# Fitting a nanobody to the helices and strands of a DUF4286 protein

The site on our target, a DUF4286 domain-containing protein from Bacteroidota, poses a problem of mixed chemistry. Its helices and strands put greasy side chains beside polar groups, with charged loop residues nearby. A binder has to cover that surface while making up for the hydrogen bonds to water that it displaces.

Our binder is a 126-residue nanobody. All structures and binding effects here are computed rather than measured, so they may be mistaken.

Here is the target: MLLYNVTFGVDKQIEQEWLLWMRENYIPAMMNTGTFISYKMYKVLTHEEEASVSYSVQCFAPSIEHVLQYLNEFAPKLVEAHRIRFKDQHVAFNTLLEEV

And here is the starting nanobody: QVQLQESGGGLVQAGGSLRLSCAASGRSVSDFIMGWYRQAPGKEREFVATILFNGTTYYADSVKGRFTISRDNAKNTVYLQMNSLKPEDTAVYYCAALDFVTRYSSTTPRPNKFYWGQGTQVTVSS

The two are predicted to dock like this:
């Protein structure tokens, strides 16, 4: 089981709009790729800046092959759609993790 | 940018061995998650093997125990040692480099990106 994690830093002003769009557009599109079996989404409580918030989106994949397929075939469109929708209002930090 | 050049393909008898090489230029192979993929005629490209930044390797089930991916940072080259070859291994083999971007922003977009070689033919006769 692998974990593909994206931590989004999002301007506080757009937090509720961003959460709605993530729930209704980004997350469904990501899950519909068939490369992840489940996801979890968490608000980061130790975020240090007052003008922004952070969210961890944890995507669980059965194998490295599924993650690599997602990154090659599907991620470019989803990342671009997110960027177009929320220009200059977010940053992201990607990590790939294996359960130990 | 990185440019990838595969070599070492050819015709081999079943049960034989081949070693594929993927020479990289422009950037170091150590900057990428390197991998091998293959495509047989009329089929989709499929995963074969990958080597992560820390040297951890993964293989498709169909090649486990027969194929070995390795990396030589000094030569900027990734290898695929293929042993006990079967007719089913006949395909064009592609080297791939995934530029796995840990951090980005909307003002400096550099999403994860795959770079591909042109491929090398491996033909295994029965």
């Amino acid at each position: 089981m692998l974990l593909y994690n994206v931590t989004f830093g999002v301007d506080k002003q757009i937090e509720q709009e961003w959460l709605l769009w993530m729930r209704e557009n980004y997350i469904p599109a990501m899950m519909n790729t068939g490369t992840f079996i489940s996801y979890k989404m968490y608000k980061v409580l130790t975020h240090e800046e007052e003008a922004s918030v952070s969210y961890s989106v944890q995507c669980f994949a059965p194998s490295i092959e599924h993650v690599l397929q997602y990154l090659n075939e599907f991620a470019p469109k989803l990342v671009e759609a997110h960027r177009i929708r929320f220009k200059d209002q977010h940053v992201a930090f990607n990590t790939l993790l294996e359960e130990v | 940018q990185v440019q990838l050049q595969e070599s070492g393909g050819g015709l081999v008898q079943a049960g034989g061995s081949l070693r594929l090489s993927c020479a990289a230029s422009g950037r170091s192979v150590s900057d990428f998650i390197m991998g091998w993929y293959r495509q047989a005629p009329g089929k989709e490209r499929e995963f074969v093997a990958t080597i992560l930044f820390n040297g951890t390797t993964y293989y498709a089930d169909s090649v486990k125990g027969r194929f070995t991916i390795s990396r030589d940072n000094a030569k900027n080259t990734v290898y695929l040692q293929m042993n006990s070859l079967k007719p089913e291994d006949t395909a064009v083999y592609y080297c791939a480099a995934l530029d796995f971007v840990t951090r980005y922003s909307s003002t400096t977009p550099r999403p994860n990106k795959f770079y591909w070689g042109q491929g090398t033919q491996v033909t295994v006769s029965s």

Numbering runs sequentially along each chain, without an antibody scheme. At each step, a script makes replacements in the working design, the best binder so far.

## Ser100 and His114

With serine in place of Phe100 and histidine in place of Phe114, the nanobody is predicted to bind far less tightly than the starting design. Both rings belong to CDR3, the third binding loop. Phe100 lies against target Tyr4, Leu71, Asn94, Thr95 and Leu96, and Phe114 against target Leu68, Leu71 and Asn72. The variant has no reliable placement, so lost hydrophobic cover is only a likely explanation.

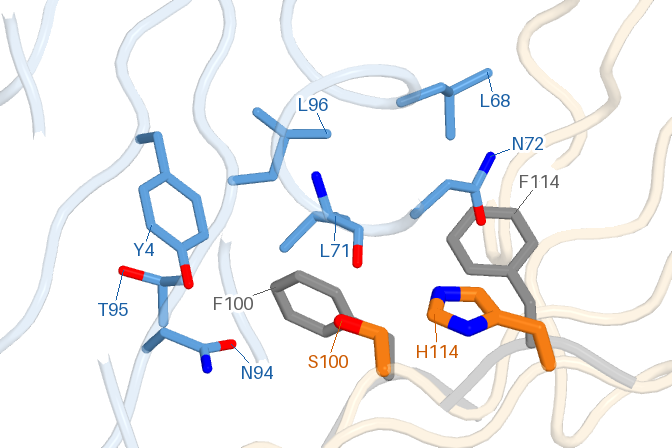
Ser100 and His114 near target Tyr4, Leu68 and Leu71, with old side chains gray, new ones orange and target residues blue. Throughout, dashed lines are the polar contacts of just the one model drawn; some don't hold up in repeat predictions, and the text doesn't count them.

## Gln58 and Arg100

If we introduce glutamine in place of Tyr58 and arginine in place of Phe100, binding is expected to weaken greatly. Tyr58, in CDR2, touches target Ile64 and hydrogen-bonds to target Glu98. Again no trustworthy pose emerges. Arginine's charge probably suits the greasy surroundings of Phe100 poorly, though either replacement could be responsible.

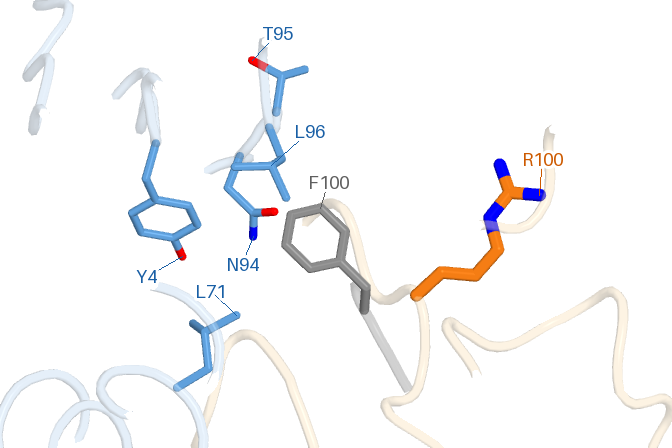
Arg100 near target Tyr4, Leu71 and Leu96.

## Ile58, Ser100 and Leu114

The predicted verdict on isoleucine in place of Tyr58, serine in place of Phe100 and leucine in place of Phe114: much worsened. Three aromatic rings leave the interface together, and the new contacts are too uncertain to read. Keeping positions 58 and 114 hydrophobic apparently cannot rescue this combination.

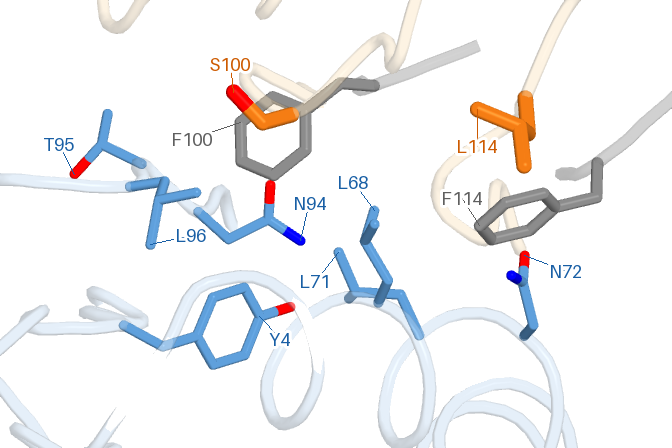
Ser100 and Leu114 near target Leu68, Leu71 and Asn94.

## Val102, Leu104 and Lys106

Valine in place of Thr102, leucine in place of Tyr104 and lysine in place of Ser106 produce modelled binding about equivalent to the working design's. In CDR3, positions 102 and 104 lose their packing against target Phe93, Val79 and Ala92, but keep backbone hydrogen bonds to target Asn94 and Ala92. Lys106 rests on target Asp88, giving up serine's bonds to the target backbone at Asp88 and His90. The surviving backbone pairing may explain the tolerance. We keep the starting design.

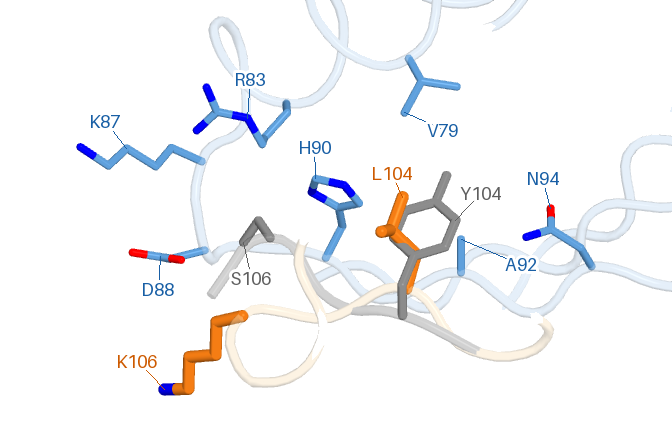
Leu104 and Lys106 near target Val79, Asp88 and Ala92.

## Tyr50 and Arg106

Tyrosine in place of Thr50, with arginine in place of Ser106, appears to impair predicted binding. In CDR2, Thr50 touches target Ile64 and Leu68, whereas tyrosine keeps only the leucine. Arg106 gains a salt bridge to target Asp11 but loses the backbone bond to target His90, and binder Ser105 leaves target Val91. A new salt bridge, then, need not mean a better design.

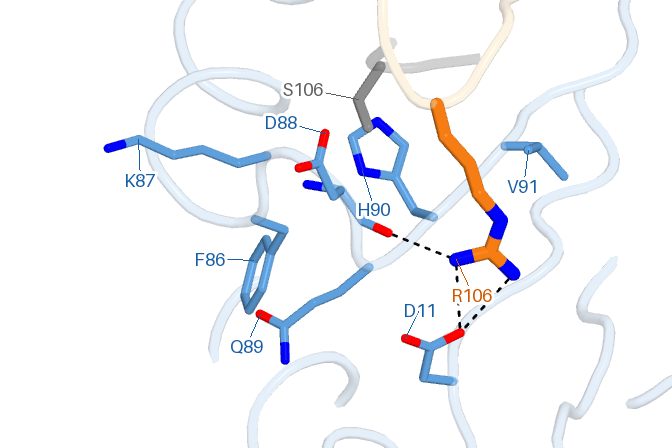
Arg106 near target Asp11, Asp88 and Val91.

## Asn100 and Gln104

As a result of asparagine in place of Phe100 and glutamine in place of Tyr104, computed affinity decreases. Asn100 only grazes target Leu71 and Asn94, while Gln104 still touches target Val79 and pairs with the backbone of target Ala92. The lost ring at 100 looks the likelier cost.

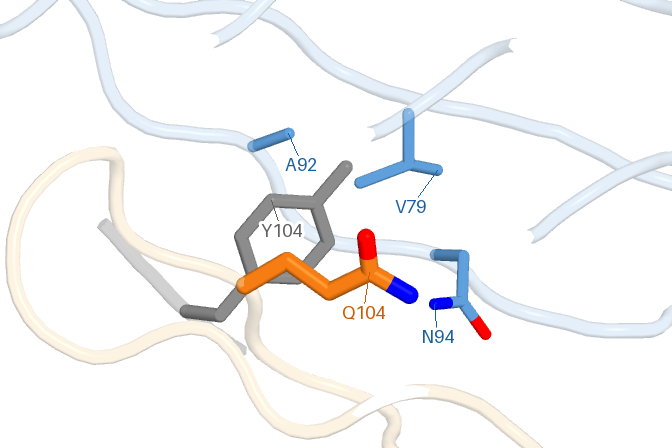
Gln104 near target Val79, Ala92 and Asn94.

## Ser102 and Asn104

The variant with serine in place of Thr102 and asparagine in place of Tyr104 is predicted to bind about as tightly as the working design. Both positions shed their packing, yet their backbone bonds to target Asn94 and Ala92 persist. This stretch seems to hold mainly through its backbone, as a strand does in a sheet. Neither replacement is kept.

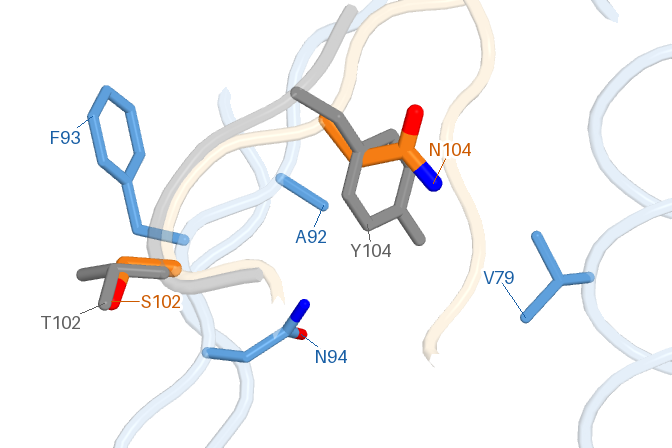
Ser102 and Asn104 near target Ala92, Phe93 and Asn94.

## Phe104 and Val114

If we put phenylalanine in place of Tyr104 and valine in place of Phe114, binding is expected to weaken. Phe104 reproduces tyrosine's contacts. Val114 keeps target Asn72 but loses target Leu68 and Leu71, which points to the shorter side chain as the cost. Binder Tyr37 and Leu98 pick up contacts nearby, apparently without making up the difference.

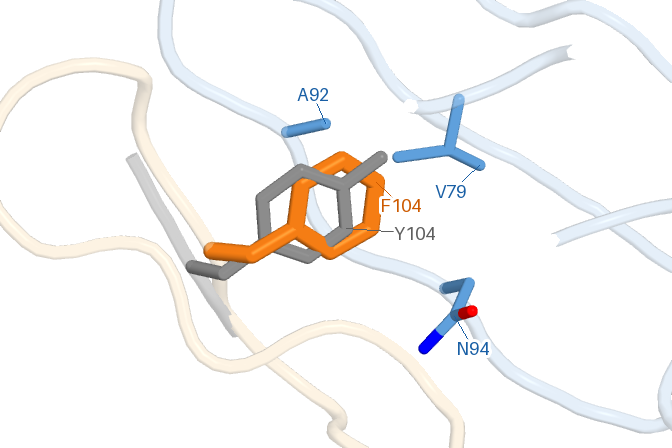
Phe104 near target Val79, Ala92 and Asn94.

## Gly50 and Gly102

The computed verdict on glycine in place of both Thr50 and Thr102: improved. Gly50 has no lasting contact with the target. Gly102 gives up target Phe93 but adds another backbone hydrogen bond to target Asn94. Binder Asn112 now bonds to that asparagine too, and binder Ser106 to target Arg83. Glycine's flexibility may let the loop settle more closely, although neither replacement is tested alone. This becomes the working design.

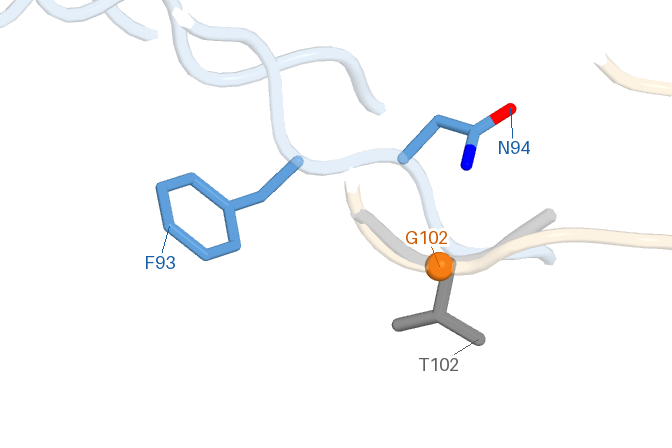
Gly102 near target Phe93 and Asn94.

## Thr50 and Phe52

Compared with the working design, threonine in place of Gly50 and phenylalanine in place of Leu52 produce tighter predicted binding. The restored threonine meets target Leu68. Where Leu52 only brushes target Ile64, the larger ring spans target Ile64 and Leu96, reaching from helix to strand. This extra hydrophobic cover from CDR2 plausibly outweighs some packing lost by binder Phe100 and Phe114. We carry both forward, alongside Gly102.

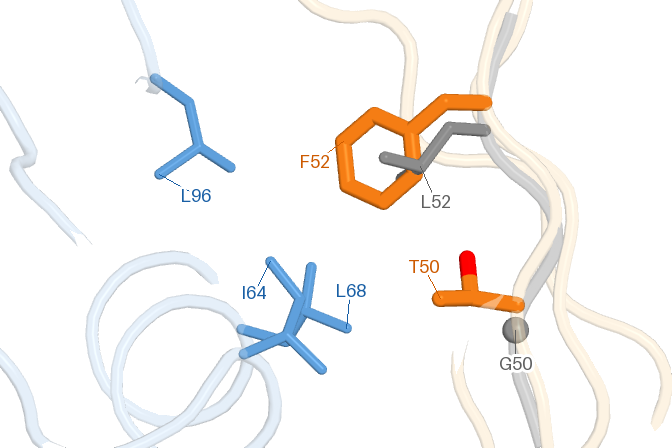
Thr50 and Phe52 near target Ile64, Leu68 and Leu96.

## Asn58, Tyr106 and Gln112

Asparagine in place of Tyr58, tyrosine in place of Ser106 and glutamine in place of Asn112 appear to impair modelled binding. Positions 58 and 112 lose their hydrogen bonds to target Glu98 and Asn94, respectively. Tyr106 leaves the target loop that serine skims and lies on target Thr7, Val91, Ala92 and Phe93. Target Ala92 now pairs with binder Thr107 instead of Tyr104, suggesting that the bulky ring pulls CDR3 out of register.

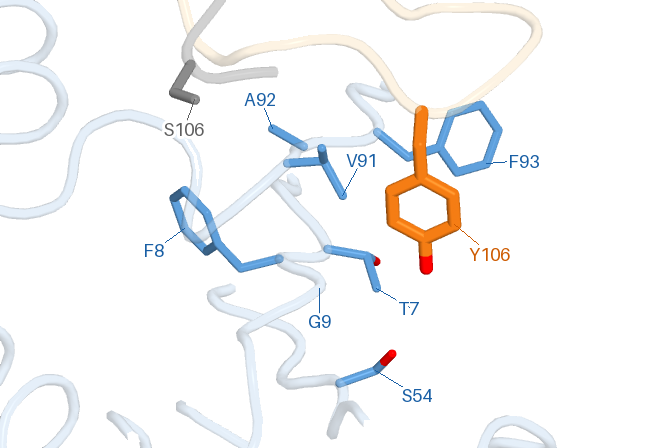
Tyr106 near target Thr7, Val91 and Phe93, with the old binder laid onto the new pose.

## Ile98, Lys103 and Asn104

With isoleucine in place of Leu98, lysine in place of Arg103 and asparagine in place of Tyr104, predicted affinity falls sharply. Binder position 98 makes little contact either way. Position 103 moves from target Phe93 to Val91, and Asn104 keeps only its backbone bond. Binder Gly102 and Asn112 each lose a bond to target Asn94. Since Asn104 is tolerated earlier, its companions or the changed background probably matter.

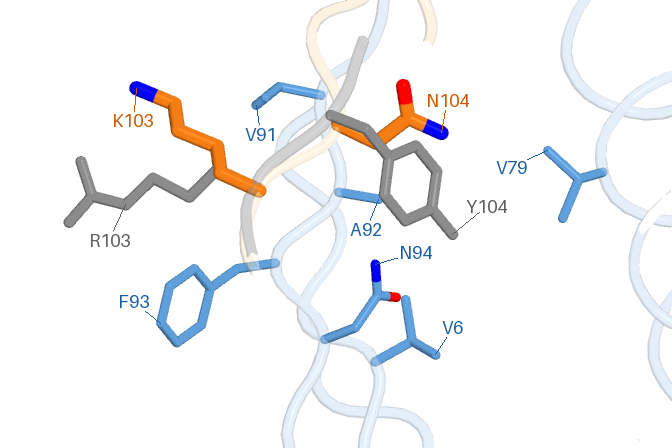
Lys103 and Asn104 near target Val91, Ala92 and Phe93.

## Leu50 and Lys102

The variant with leucine in place of Thr50 and lysine in place of Gly102 is computed to bind far less tightly than the working design. Leu50 keeps target Leu68 and adds target Ile64. Lys102 retains backbone pairing with target Asn94, but glycine's extra bond disappears, as does the one from binder Asn112. A long side chain here may disturb the loop's fit around that asparagine.

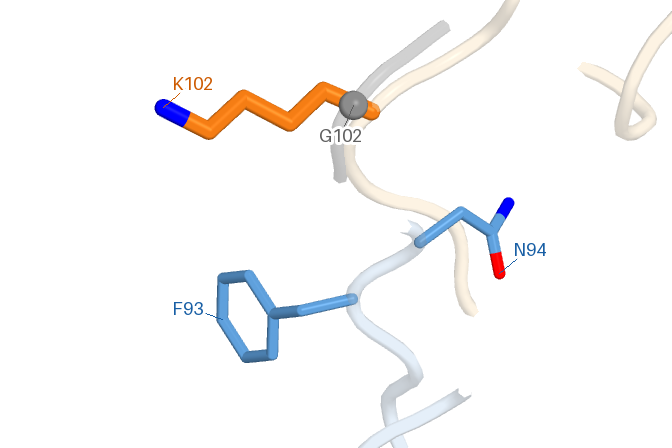
Lys102 near target Phe93 and Asn94.

## Asn104 and Asp106

If we introduce asparagine in place of Tyr104 and aspartate in place of Ser106, binding is predicted to weaken greatly. The pose shifts: Asn104 holds nothing consistently, Asp106 scarcely reaches target Ala92, and binder Gly102 loses its bonds to target Asn94. Repulsion from target Asp88, close to where the serine sits, could contribute.

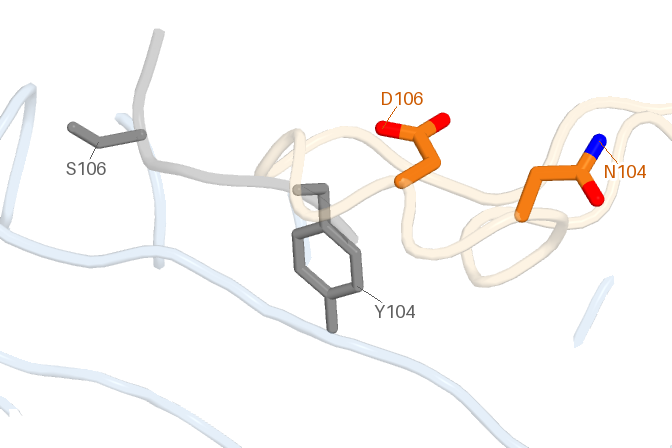
Asn104 and Asp106, with the old binder laid onto the new pose and no target residue close enough to draw.

## Ala106 and Asp107

The predicted verdict on alanine in place of Ser106 and aspartate in place of Thr107: steady. Where serine makes only glancing contacts, Ala106 rests on target Lys87 and bonds through its backbone to target Arg83. Position 107 has no stable partner before or after. Small size may matter more than the hydroxyl at 106. The working design stays as it is.

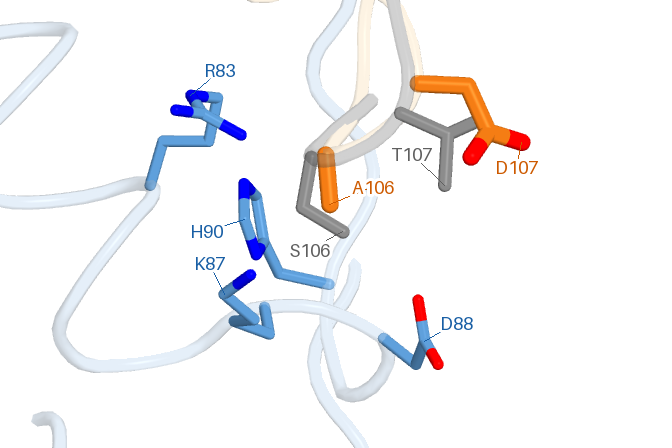
Ala106 and Asp107 near target Arg83, Lys87 and Asp88.

## Tyr100, Gly103 and Thr114

Tyrosine in place of Phe100, glycine in place of Arg103 and threonine in place of Phe114 produce much looser modelled binding. Tyr100 touches target Leu71 and hydrogen-bonds to target Asn94, while Thr114 bonds to target Asn72. But packing fades between position 100 and target Thr95, 103 and target Phe93, and 114 and target Leu71. Binder Gly102 and Asn112 also each lose a bond. The new polar contacts seem a poor exchange.

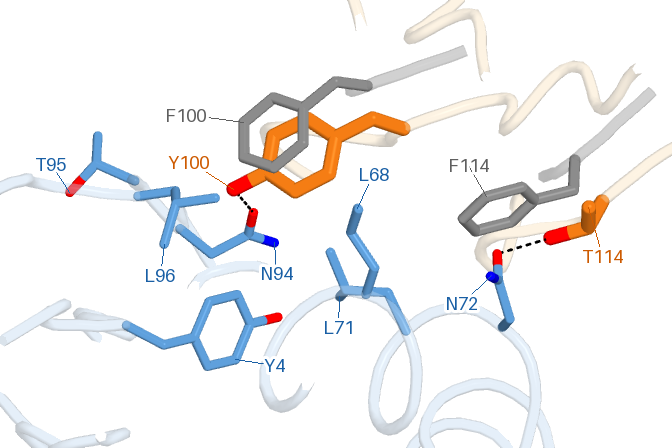
Tyr100 and Thr114 near target Leu71, Asn72 and Asn94.

## Met100, Met105 and Lys110

As a result of methionine in place of both Phe100 and Ser105, and lysine in place of Arg110, computed affinity drops steeply. The old residues lie on target Asn94 and Thr95, Val91, and Pro76, respectively; the new ones make faint contact at most. Binder Tyr104 also loses its backbone pairing. Methionine is greasy, but its flexible chain may be a poor substitute for a flat ring at 100.

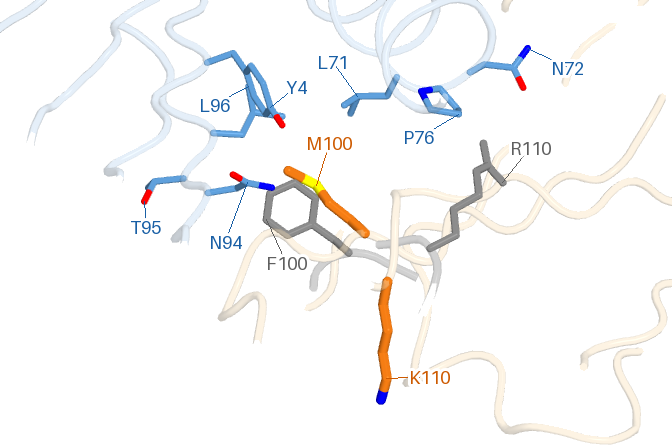
Met100 and Lys110 near target Leu71, Pro76 and Asn94.

## Glu105 and Met106

Glutamate in place of Ser105, with methionine in place of Ser106, appears to impair predicted binding. Glu105 leaves target Val91, and Met106 spreads over target Thr7, Phe8, Val91, Ala92 and Phe93. The pose moves, and target Ala92 again pairs with binder Thr107 instead of Tyr104. As with tyrosine, a large hydrophobic residue at 106 seems to gain packing at the expense of the loop's register.

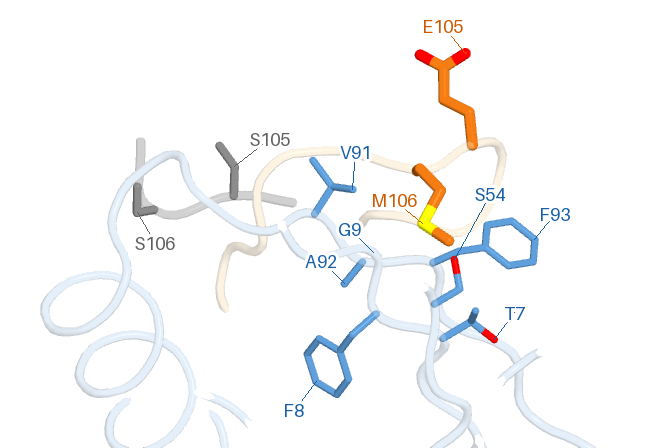
Glu105 and Met106 near target Thr7, Val91 and Phe93, with the old binder laid onto the new pose.

## Ala103, Asp107 and Pro110

The variant with alanine in place of Arg103, aspartate in place of Thr107 and proline in place of Arg110 is predicted to bind more tightly than the working design. The replaced residues' own contacts do not explain this: packing on target Phe93 and Pro76 fades, and Asp107 sits near the like charge of target Asp88. Elsewhere in the binder, Phe100 regains target Leu71, Tyr104 regains target Val79, and Thr108 bonds through its backbone to target Arg83. Perhaps the whole loop seats better, helped by proline's stiffness. We keep all three.

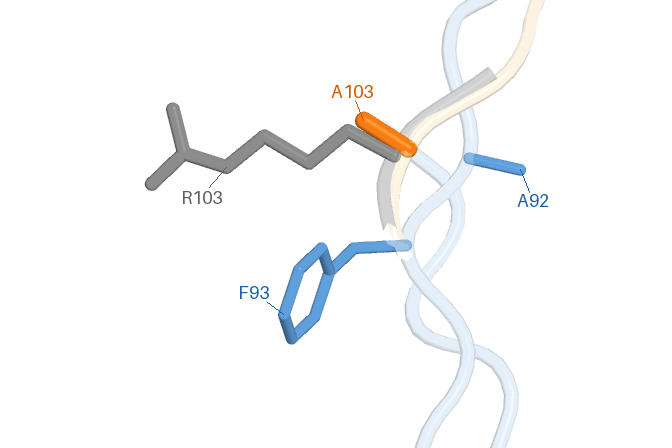
Ala103 near target Ala92 and Phe93.

## What this target asks of a binder

That last variant is the best overall, differing from the start by Phe52, Gly102, Ala103, Asp107 and Pro110. It is predicted to bind far better than the starting nanobody, and its interface is modelled with confidence.

Here is its sequence: QVQLQESGGGLVQAGGSLRLSCAASGRSVSDFIMGWYRQAPGKEREFVATIFFNGTTYYADSVKGRFTISRDNAKNTVYLQMNSLKPEDTAVYYCAALDFVGAYSSDTPPPNKFYWGQGTQVTVSS

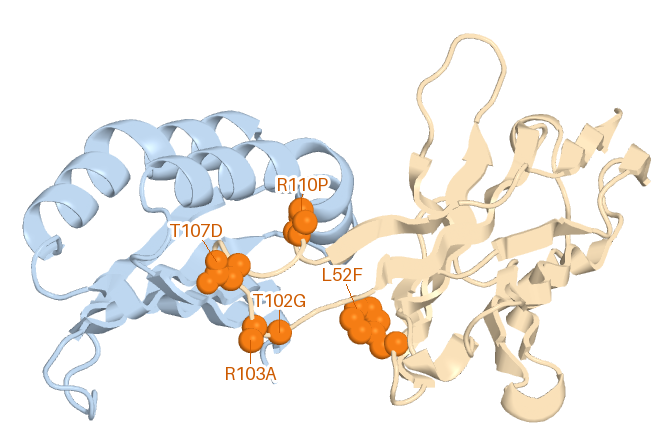
The whole final complex, target pale blue and binder pale orange, with side chains that differ from the start as orange spheres.

The predictions favor aromatic cover over the target's hydrophobic surface. The binder's framework Phe47, together with Thr50, Phe52 and Tyr58, surrounds target Ile64, and the tyrosine also bonds to target Glu98. Binder Phe100 and Phe114 share target Leu71. Every variant replacing either of those two rings fares worse, though always alongside other replacements.

They also favor a CDR3 that stays in register, with binder positions 102 and 104 paired to the backbone of target Asn94 and Ala92. The preferred combination has glycine at 102, an aromatic ring at 104, and Asn112 adding a hydrogen bond. Small residues at 105 and 106 seem to suit the approach to the target's charged loop.

What the predictions discourage is trading those rings for polar or flexible side chains, putting lysine at 102, or placing aspartate or a bulky hydrophobic residue at 106. New contacts appear worthwhile here when the backbone pairing survives them.